# Tuning an antibody against a DUF2958 protein, swap by swap

The target is a DUF2958 domain-containing protein from Flavobacteriaceae.

Target sequence: MKLINDELTKRFKEVGRQNKNPLVIAKFFDPAGSATWYATEYDGETNICFGYVTGLAFDEWGSFSITELEAIKRPFGLTIERDIHFKEIPFNTLMNTNF

Starting antibody Fv, numbered sequentially along each chain: VH: QVQLPESGPRLVKPSETLSLTCSVSGESIDSSDDYWTWIRQHPGKGLEWIGNINFREFTNYSPSLKTRLTISIDTSKNQFYLRLNSATAADTAVYYCARQEAHRRRTVRLAKAIDVWGQGTTVTVSS VL: DIVMTQSPLSLPVTPGEPASISCRSSQSLVDSFFITYLDWYLQKPGQSPQLLIYLVSNRASGVPDRFSGSGSGTYFTLKISRVEAEDVGVYYCMQIRRGPRTFGQGTKVEIK

Predicted structure:
Amino acid sequence: MKLINDELTKRFKEVGRQNKNPLVIAKFFDPAGSATWYATEYDGETNICFGYVTGLAFDEWGSFSITELEAIKRPFGLTIERDIHFKEIPFNTLMNTNF
Amino acid sequence: QVQLPESGPRLVKPSETLSLTCSVSGESIDSSDDYWTWIRQHPGKGLEWIGNINFREFTNYSPSLKTRLTISIDTSKNQFYLRLNSATAADTAVYYCARQEAHRRRTVRLAKAIDVWGQGTTVTVSS
Amino acid sequence: DIVMTQSPLSLPVTPGEPASISCRSSQSLVDSFFITYLDWYLQKPGQSPQLLIYLVSNRASGVPDRFSGSGSGTYFTLKISRVEAEDVGVYYCMQIRRGPRTFGQGTKVEIK
Repeated sequence: MKLINDELTKRFKEVGRQNKNPLVIAKFFDPAGSATWYATEYDGETNICFGYVTGLAFDEWGSFSITELEAIKRPFGLTIERDIHFKEIPFNTLMNTNF
Repeated sequence: QVQLPESGPRLVKPSETLSLTCSVSGESIDSSDDYWTWIRQHPGKGLEWIGNINFREFTNYSPSLKTRLTISIDTSKNQFYLRLNSATAADTAVYYCARQEAHRRRTVRLAKAIDVWGQGTTVTVSS
Repeated sequence: DIVMTQSPLSLPVTPGEPASISCRSSQSLVDSFFITYLDWYLQKPGQSPQLLIYLVSNRASGVPDRFSGSGSGTYFTLKISRVEAEDVGVYYCMQIRRGPRTFGQGTKVEIK
């Protein structure tokens, strides 16, 4: 599945580099597990996001490659997916609703 | 070459605050991915991870220290800091600042290795 | 907290001979994508620690090929195929899988 489309690329450019309570612009998830990637920044030249990752090793901020996520194969033919219903939300607000 | 000299008082009295500074050179601390890290080494013992901070001031703290621990950052001075309140003799150690690289450049690796270490500074907590 | 246990704690070596250090974790270091979060560091006498091996088996930049890492799950091994005098120091394994990052207690390698 293509995780970042042209509309998201434009939105990441508009928002740019962010501070302590960043806007979470996109959410990716493993449908066969608990890993979730909350993207706040994206560099289209490198295809790398910055964001908050949960359900993997640590729940922590870091970079992750969209190229790598798109290449992951999960059981039953599943792949990493973008939550198409996700509405962008400030990180601290997201943490209060989901954690 | 990235260098991470530590500085601060070498002697701290019990119950006082242990405060250290890491001055980063050779790299701007507002790089988007790296975690700036404190690690200590107790006398005759091994290494203990303390905590880290990134340029957005997101922190991770060792649970055993977190009630006394503050890590902060000043990107305009290219420095990050350790404050450990209510010091005891158990806090006597060599303190290192270090860089935890979030990803190896633009690559696909998920490792967060501690690839650059400061020289270390000895702090003694004693009356 | 994941406890990392190294063996042996002291390893006298003769230059030119192989050496092996083991590290055991109290919990699996493998994630659901089969990445295993185990690094090795070397602290030479009078120096700060330096990264030697990351993610079980990958040599850090500038590390000679006589160093190799292997292992899976909860048991890991660092091997030196032919020890040299410059290889003395304390070797640490470290897990970055869960909770606070934790180190093994160290293995002191020294010349007989």

Every structure and binding outcome here comes from a computer prediction, and none has been measured.

## Round 1: heavy D33Y/R105F, light G99S

The starting design is our first reference. Its heavy Asp33 hydrogen-bonds to target Ser63, while heavy Arg105 grazes target Ile48 and light Gly99 grazes target Phe58. If these swaps are introduced, predicted binding stays about the same.

Heavy Tyr33 gives up the hydrogen bond, and heavy Phe105 makes little contact. Light Ser99 settles against target Phe58, but nearby light-chain contacts with target Leu56 and Ala57 disappear. Gains and losses may cancel, and the reference stands.

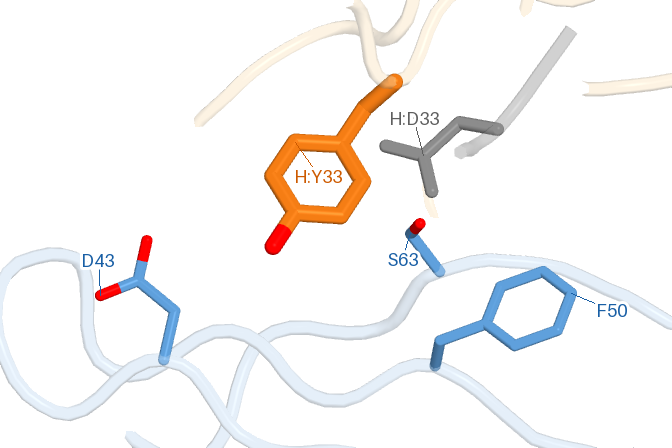
Heavy D33Y near target Phe50 and Ser63, with the old side chain in gray, the new one in orange and target residues in blue. Only one of the repeated predictions is pictured each time, with dashes for its possible hydrogen bonds; the text goes by what most predictions agree on, which may be fewer bonds.

## Round 2: heavy S31E/F58L, light I96Y

Heavy Phe58 rests against target Trp61 and Phe91. Heavy Ser31 only brushes target Arg17, as light Ile96 does target Ala57 and Phe58. With these swaps, the antibody is expected to bind about as tightly.

Heavy Leu58 keeps target Trp61 and trades Phe91 for Phe50, so this hydrophobic patch seems to accept a side chain without a ring. The other new residues remain peripheral. Nothing is carried forward.

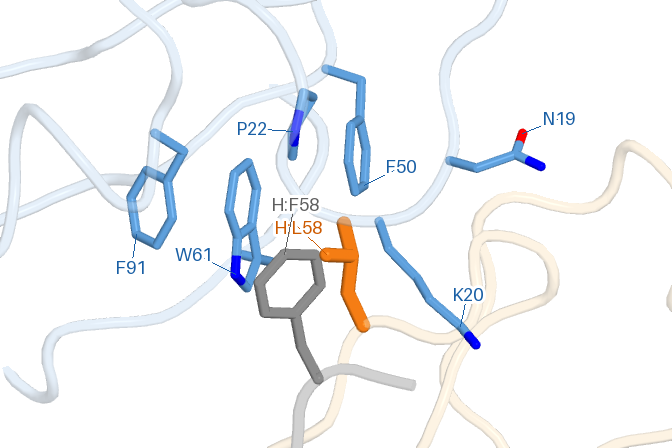
Heavy F58L among target Phe50, Trp61 and Phe91.

## Round 3: heavy D33N/Y35F

Both old residues make hydrogen bonds: heavy Asp33 to target Ser63, and heavy Tyr35 to the backbone of target Trp61. When the pair is introduced into the reference, modelled binding is essentially unchanged.

Both bonds vanish, but heavy Phe35 lies against target Phe50 and Trp61. Nonpolar contact may make up for the lost polar links. We keep the reference.

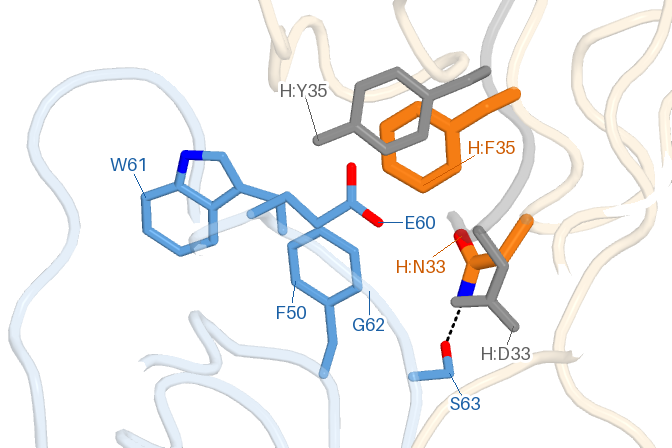
Heavy Y35F/D33N beside target Phe50, Trp61 and Ser63.

## Round 4: heavy E57Q, light S32I

Heavy Glu57 forms a salt bridge with target Lys20, and the backbone of light Ser32 hydrogen-bonds to target Arg74. If both are swapped, binding is predicted to hold roughly steady.

Neutral heavy Gln57 hardly reaches the lysine, and heavy Lys112 loses its salt bridge to target Glu60. Light Ile32 replaces the hydrogen bond with packing against target Asp30 and Arg74. Salt bridges exposed to water often contribute little, which could explain the tolerance. Neither swap is kept.

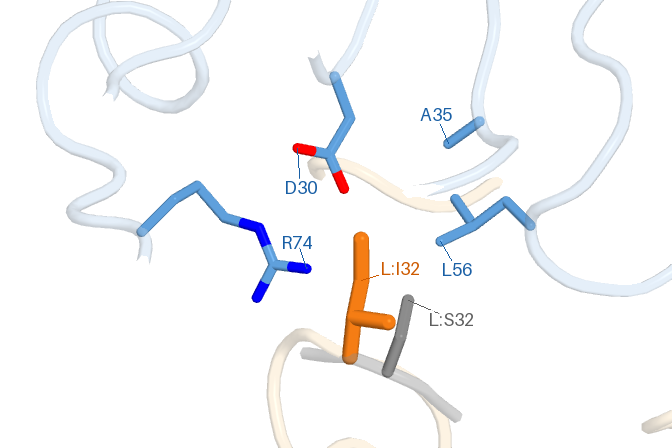
Light S32I next to target Asp30 and Arg74.

## Round 5: heavy F55L, light Y37W

Heavy Phe55 skims target Arg17, and light Tyr37 sits against target Ala57. With these swaps, the antibody should bind just as tightly, according to the prediction.

Heavy Leu55 leans on target Arg17 and makes a backbone hydrogen bond to it, while heavy Asp30 loses its own. Light Trp37 meets the same alanine as before. Contacts seem to be reshuffled more than added, and the reference stays.

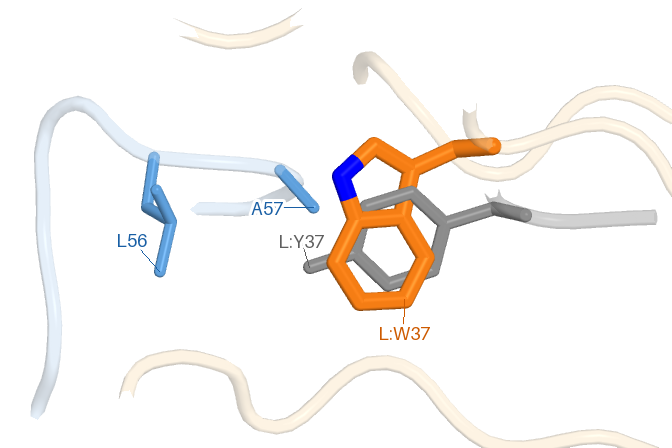
Light Y37W beside target Leu56 and Ala57.

## Round 6: heavy F58Y/H103T/R106G

Heavy Phe58 contacts target Trp61 and Phe91, heavy His103 lightly touches target Ser63, and heavy Arg106 lies along target Ile48. When these swaps enter the reference, predicted binding is left much as it was.

Heavy Tyr58 preserves the aromatic packing and adds a hydrogen bond to target Asn92. However, glycine gives up the Ile48 contact, and heavy Asp30 lets go of target Arg17. Any benefit from the hydroxyl may be offset, and the set is dropped.

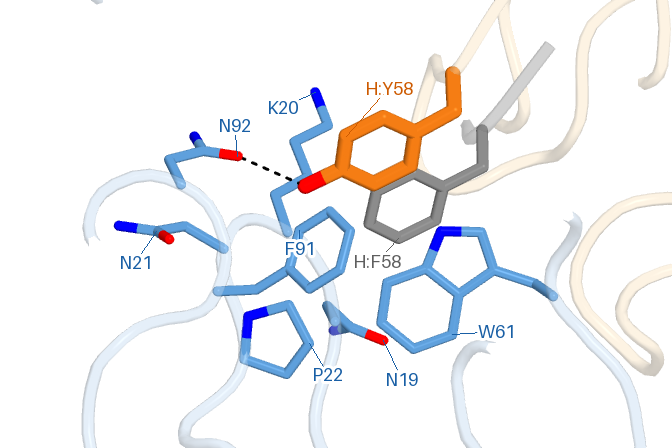
Heavy F58Y with target Trp61, Phe91 and Asn92.

## Round 7: heavy N60Q, light I96S/R98Q

Heavy Asn60 is only just in reach of target Asp59, and light Ile96 and Arg98 both graze target Ala57 and Phe58. If these swaps are introduced, binding is predicted to improve.

Heavy Gln60, one carbon longer, packs against target Phe58 and hydrogen-bonds to the backbone of Asp59. Heavy Val108 also gains a backbone hydrogen bond to target Trp37. Glutamine's reach is a plausible cause, though the light-chain swaps could contribute despite their faint contacts. All three go into the new reference.

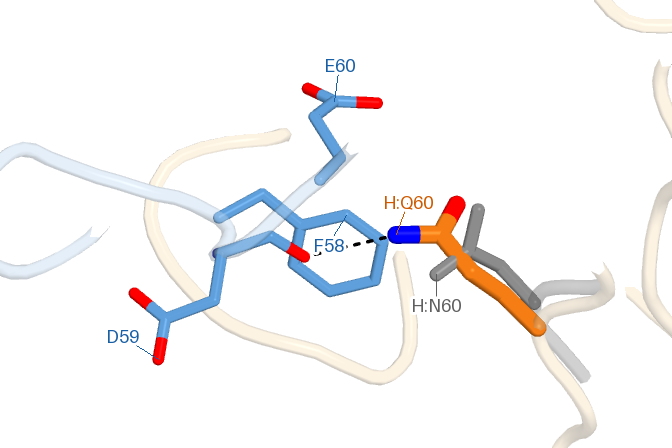
Heavy N60Q along target Phe58, Asp59 and Glu60.

## Round 8: heavy S32K

Heavy Ser32, in CDR-H1, has no consistent contact with the target. With S32K, the antibody is expected to bind more tightly.

The lysine forms a salt bridge with target Glu41 and lies against Phe50, and heavy Phe55 now meets that ring too. As the only swap, it earns the credit. Its carbon chain and charged tip probably suit an aromatic residue beside an acid, enough to outweigh the like charge of nearby target Arg17. This becomes the reference.

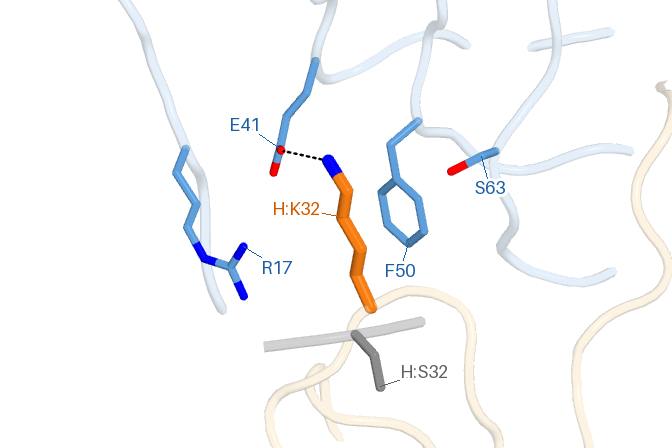
Heavy S32K near target Arg17, Glu41 and Phe50, with the old binder laid onto the new pose.

## Round 9: heavy F55H/F58R, light R101W

Heavy Phe55 and Phe58 rest on target Phe50 and Trp61, respectively. Light Arg101 lies against target Phe58 and forms a salt bridge with Glu60. When these swaps are made, predicted binding is greatly weakened.

Light Trp101 keeps the packing but cannot pair with the acid, although heavy Lys112 picks up a bridge to it. Heavy His55 still meets target Phe50, and heavy Arg58 even adds hydrogen bonds to target Asn92 and the Lys20 backbone. The lost light-chain bridge and the cost of placing a charge among aromatic rings are both suspects, but the contacts hardly explain so large a drop. The reference stays.

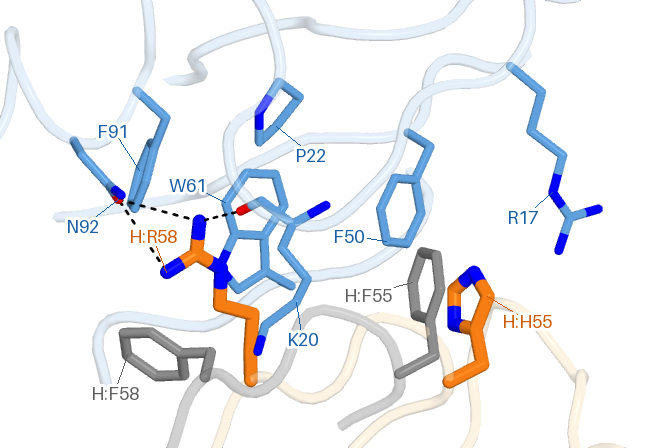
Heavy F58R/F55H among target Lys20, Phe50, Trp61, Phe91 and Asn92.

## Round 10: heavy D33W/N54R/F55Y

Heavy Asp33 now hydrogen-bonds to both the side chain and backbone of target Ser63. Heavy Asn54 brushes target Trp61, and heavy Phe55 contacts target Phe50. If this trio is introduced, binding is predicted to weaken.

Each newcomer finds partners: heavy Trp33 meets target Ile48 and Ser63, heavy Arg54 pairs with target Glu60, and heavy Tyr55 hydrogen-bonds to target Glu41. But the aspartate's bonds are gone, and heavy Lys32 loses both Glu41 and Phe50 on the target. The added bulk may displace the lysine that helped in round 8. We discard the set.

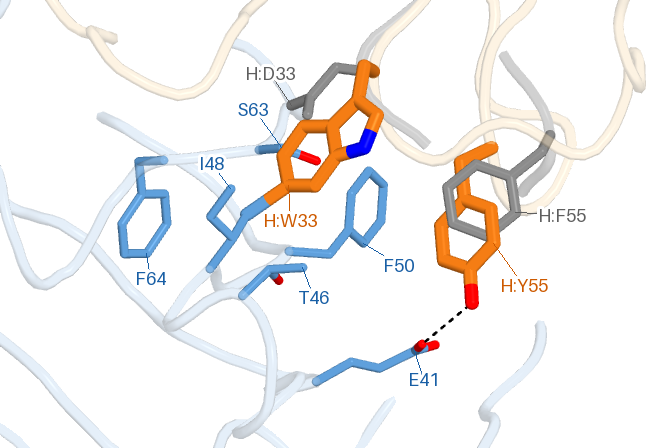
Heavy D33W/F55Y near target Glu41, Ile48, Phe50 and Ser63, with the old binder laid onto the new pose.

## Round 11: heavy F58Y/R109Q, light F33L

Heavy Phe58 contacts target Trp61, and heavy Arg109 has no lasting partner. Light Phe33 nestles among target Asp30, Ala35, Trp37, Leu56, Ile72 and Arg74. With these swaps, the antibody is expected to bind more tightly.

Light Leu33 loses target Asp30 and Ala35 but keeps the rest of the pocket. Heavy Gln109 reaches target Leu56, heavy Tyr58 adds target Phe91, and heavy Gln60 gains a hydrogen bond to target Glu60. The smaller leucine may let neighboring loops settle closer. Still, no swap is isolated, and F58Y brought no net gain in round 6. All three join the reference.

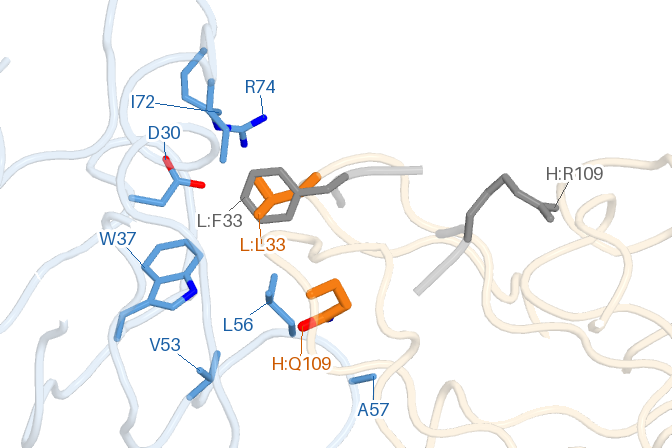
Light F33L and heavy R109Q around target Trp37, Leu56, Ile72 and Arg74.

## Round 12: heavy R106K, light R101N

Heavy Arg106 now only skims target Ser65 and Glu68, while light Arg101 holds target Phe58 and Glu60. When both are swapped in the reference, modelled binding is weakened.

Heavy Lys106 stays marginal. Light Asn101 still touches target Phe58, but the salt bridge is gone, and heavy Gln60 also loses target Glu60. Both designs lacking light Arg101 have fared worse, which suggests its charge matters, though neither changes it alone. The reference is retained.

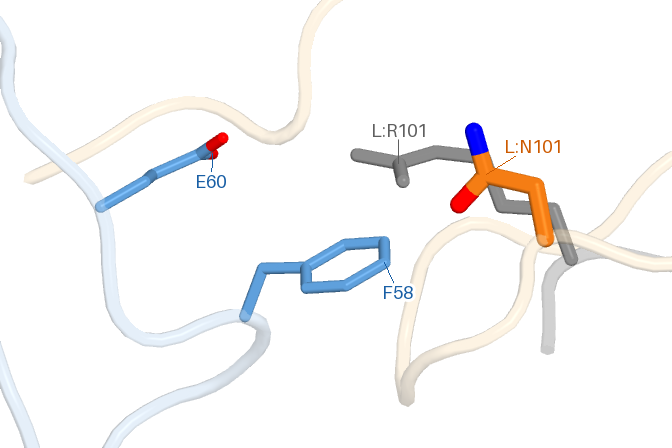
Light R101N beside target Phe58 and Glu60.

## Round 13: heavy F55Y/R56L

Heavy Phe55 sits on target Phe50. Heavy Arg56 hydrogen-bonds to the backbone of target Gln18 and Asn19 and lies along Asn19 and Lys20. If these swaps are introduced, predicted binding improves.

Heavy Leu56 gives up those bonds and tucks against target Asn19, Pro22, Phe50 and Trp61, while heavy Tyr55 keeps the phenylalanine's partner. Leucine probably suits this hydrophobic patch better, and it removes a positive charge near target Arg17 and Lys20. That makes it the likelier contributor, though the swaps are not separated. Both enter the reference.

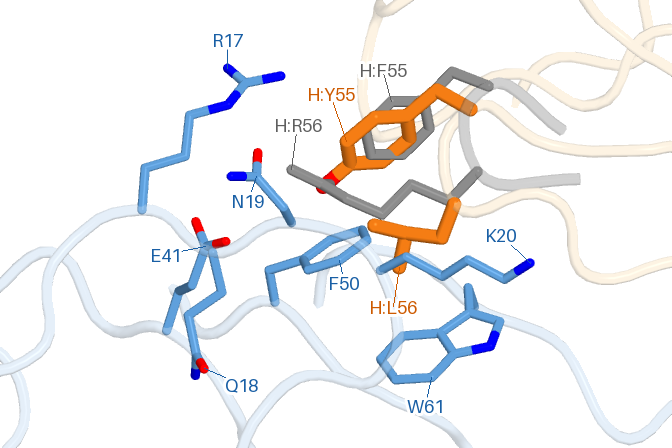
Heavy R56L/F55Y among target Asn19, Lys20, Phe50 and Trp61.

## Round 14: heavy E57W/L110R, light Q98M

Heavy Glu57 pairs with target Lys20. Heavy Leu110 lightly touches target Val53, Glu60 and Ser63, and light Gln98 grazes target Phe58. With these swaps, the antibody is expected to bind less tightly.

Heavy Trp57 meets the lysine without a salt bridge, and neighboring heavy Tyr58 loses its hydrogen bonds to target Asn92 and the Asn21 backbone. Heavy Arg110 presses against target Ser63, while light Met98 stays peripheral. Losing the bridge was tolerated in round 4, so bulk at heavy 57 or the new charge at heavy 110 seems a likelier cause. None is kept.

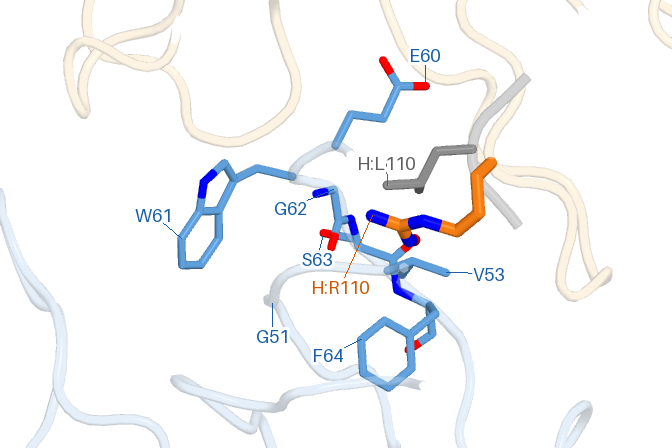
Heavy L110R near target Val53, Glu60 and Ser63.

## Round 15: light S96D

Light Ser96 makes only glancing contact with target Ala57 and Phe58. When S96D is introduced into the reference, predicted binding is essentially unchanged.

The aspartate packs against target Phe58 but brings a negative charge close to Glu60. The two effects may cancel, and the serine stays.

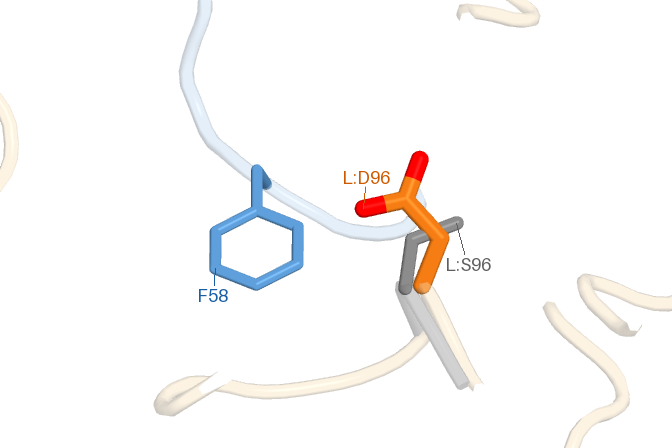
Light S96D next to target Phe58.

## What this target wants

The best design is the one from round 13, with a confidently modelled interface and far better predicted binding than the start. It carries heavy S32K/F55Y/R56L/F58Y/N60Q/R109Q and light F33L/I96S/R98Q.

Final sequence: VH: QVQLPESGPRLVKPSETLSLTCSVSGESIDSKDDYWTWIRQHPGKGLEWIGNINYLEYTQYSPSLKTRLTISIDTSKNQFYLRLNSATAADTAVYYCARQEAHRRRTVQLAKAIDVWGQGTTVTVSS VL: DIVMTQSPLSLPVTPGEPASISCRSSQSLVDSLFITYLDWYLQKPGQSPQLLIYLVSNRASGVPDRFSGSGSGTYFTLKISRVEAEDVGVYYCMQSRQGPRTFGQGTKVEIK

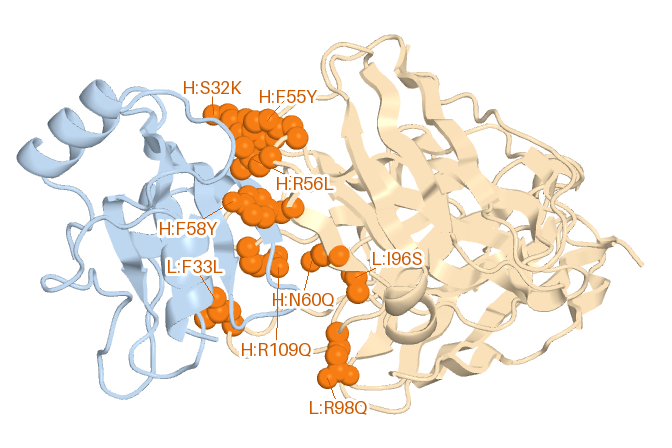
The final complex, with the target in pale blue, the binder in pale orange and side chains that differ from the start as orange spheres.

The predictions favor uncharged, largely hydrophobic side chains over target Phe50, Trp61 and Phe91: here, heavy Tyr55, Leu56 and Tyr58. Beside that patch they favor lysine at heavy 32, reaching target Glu41, the only gain traced to a single swap.

Along target Phe58, Asp59 and Glu60, they favor the long polar side chain of heavy Gln60 and the positive charge of light Arg101. The pocket around target Trp37, Leu56 and Ile72 takes a hydrophobic residue at light 33, where leucine suffices. Heavy Asp33, Tyr35 and Lys112 add hydrogen bonds along the target strand at Trp61 and Ser63, though the first two are replaceable in the starting design.

With the caveat that each setback involves several swaps, the predictions argue against removing light Arg101, putting arginine at heavy 58, or crowding heavy 32 and 58 with tryptophan next door. New contacts offer little when they come at the expense of those that already fit.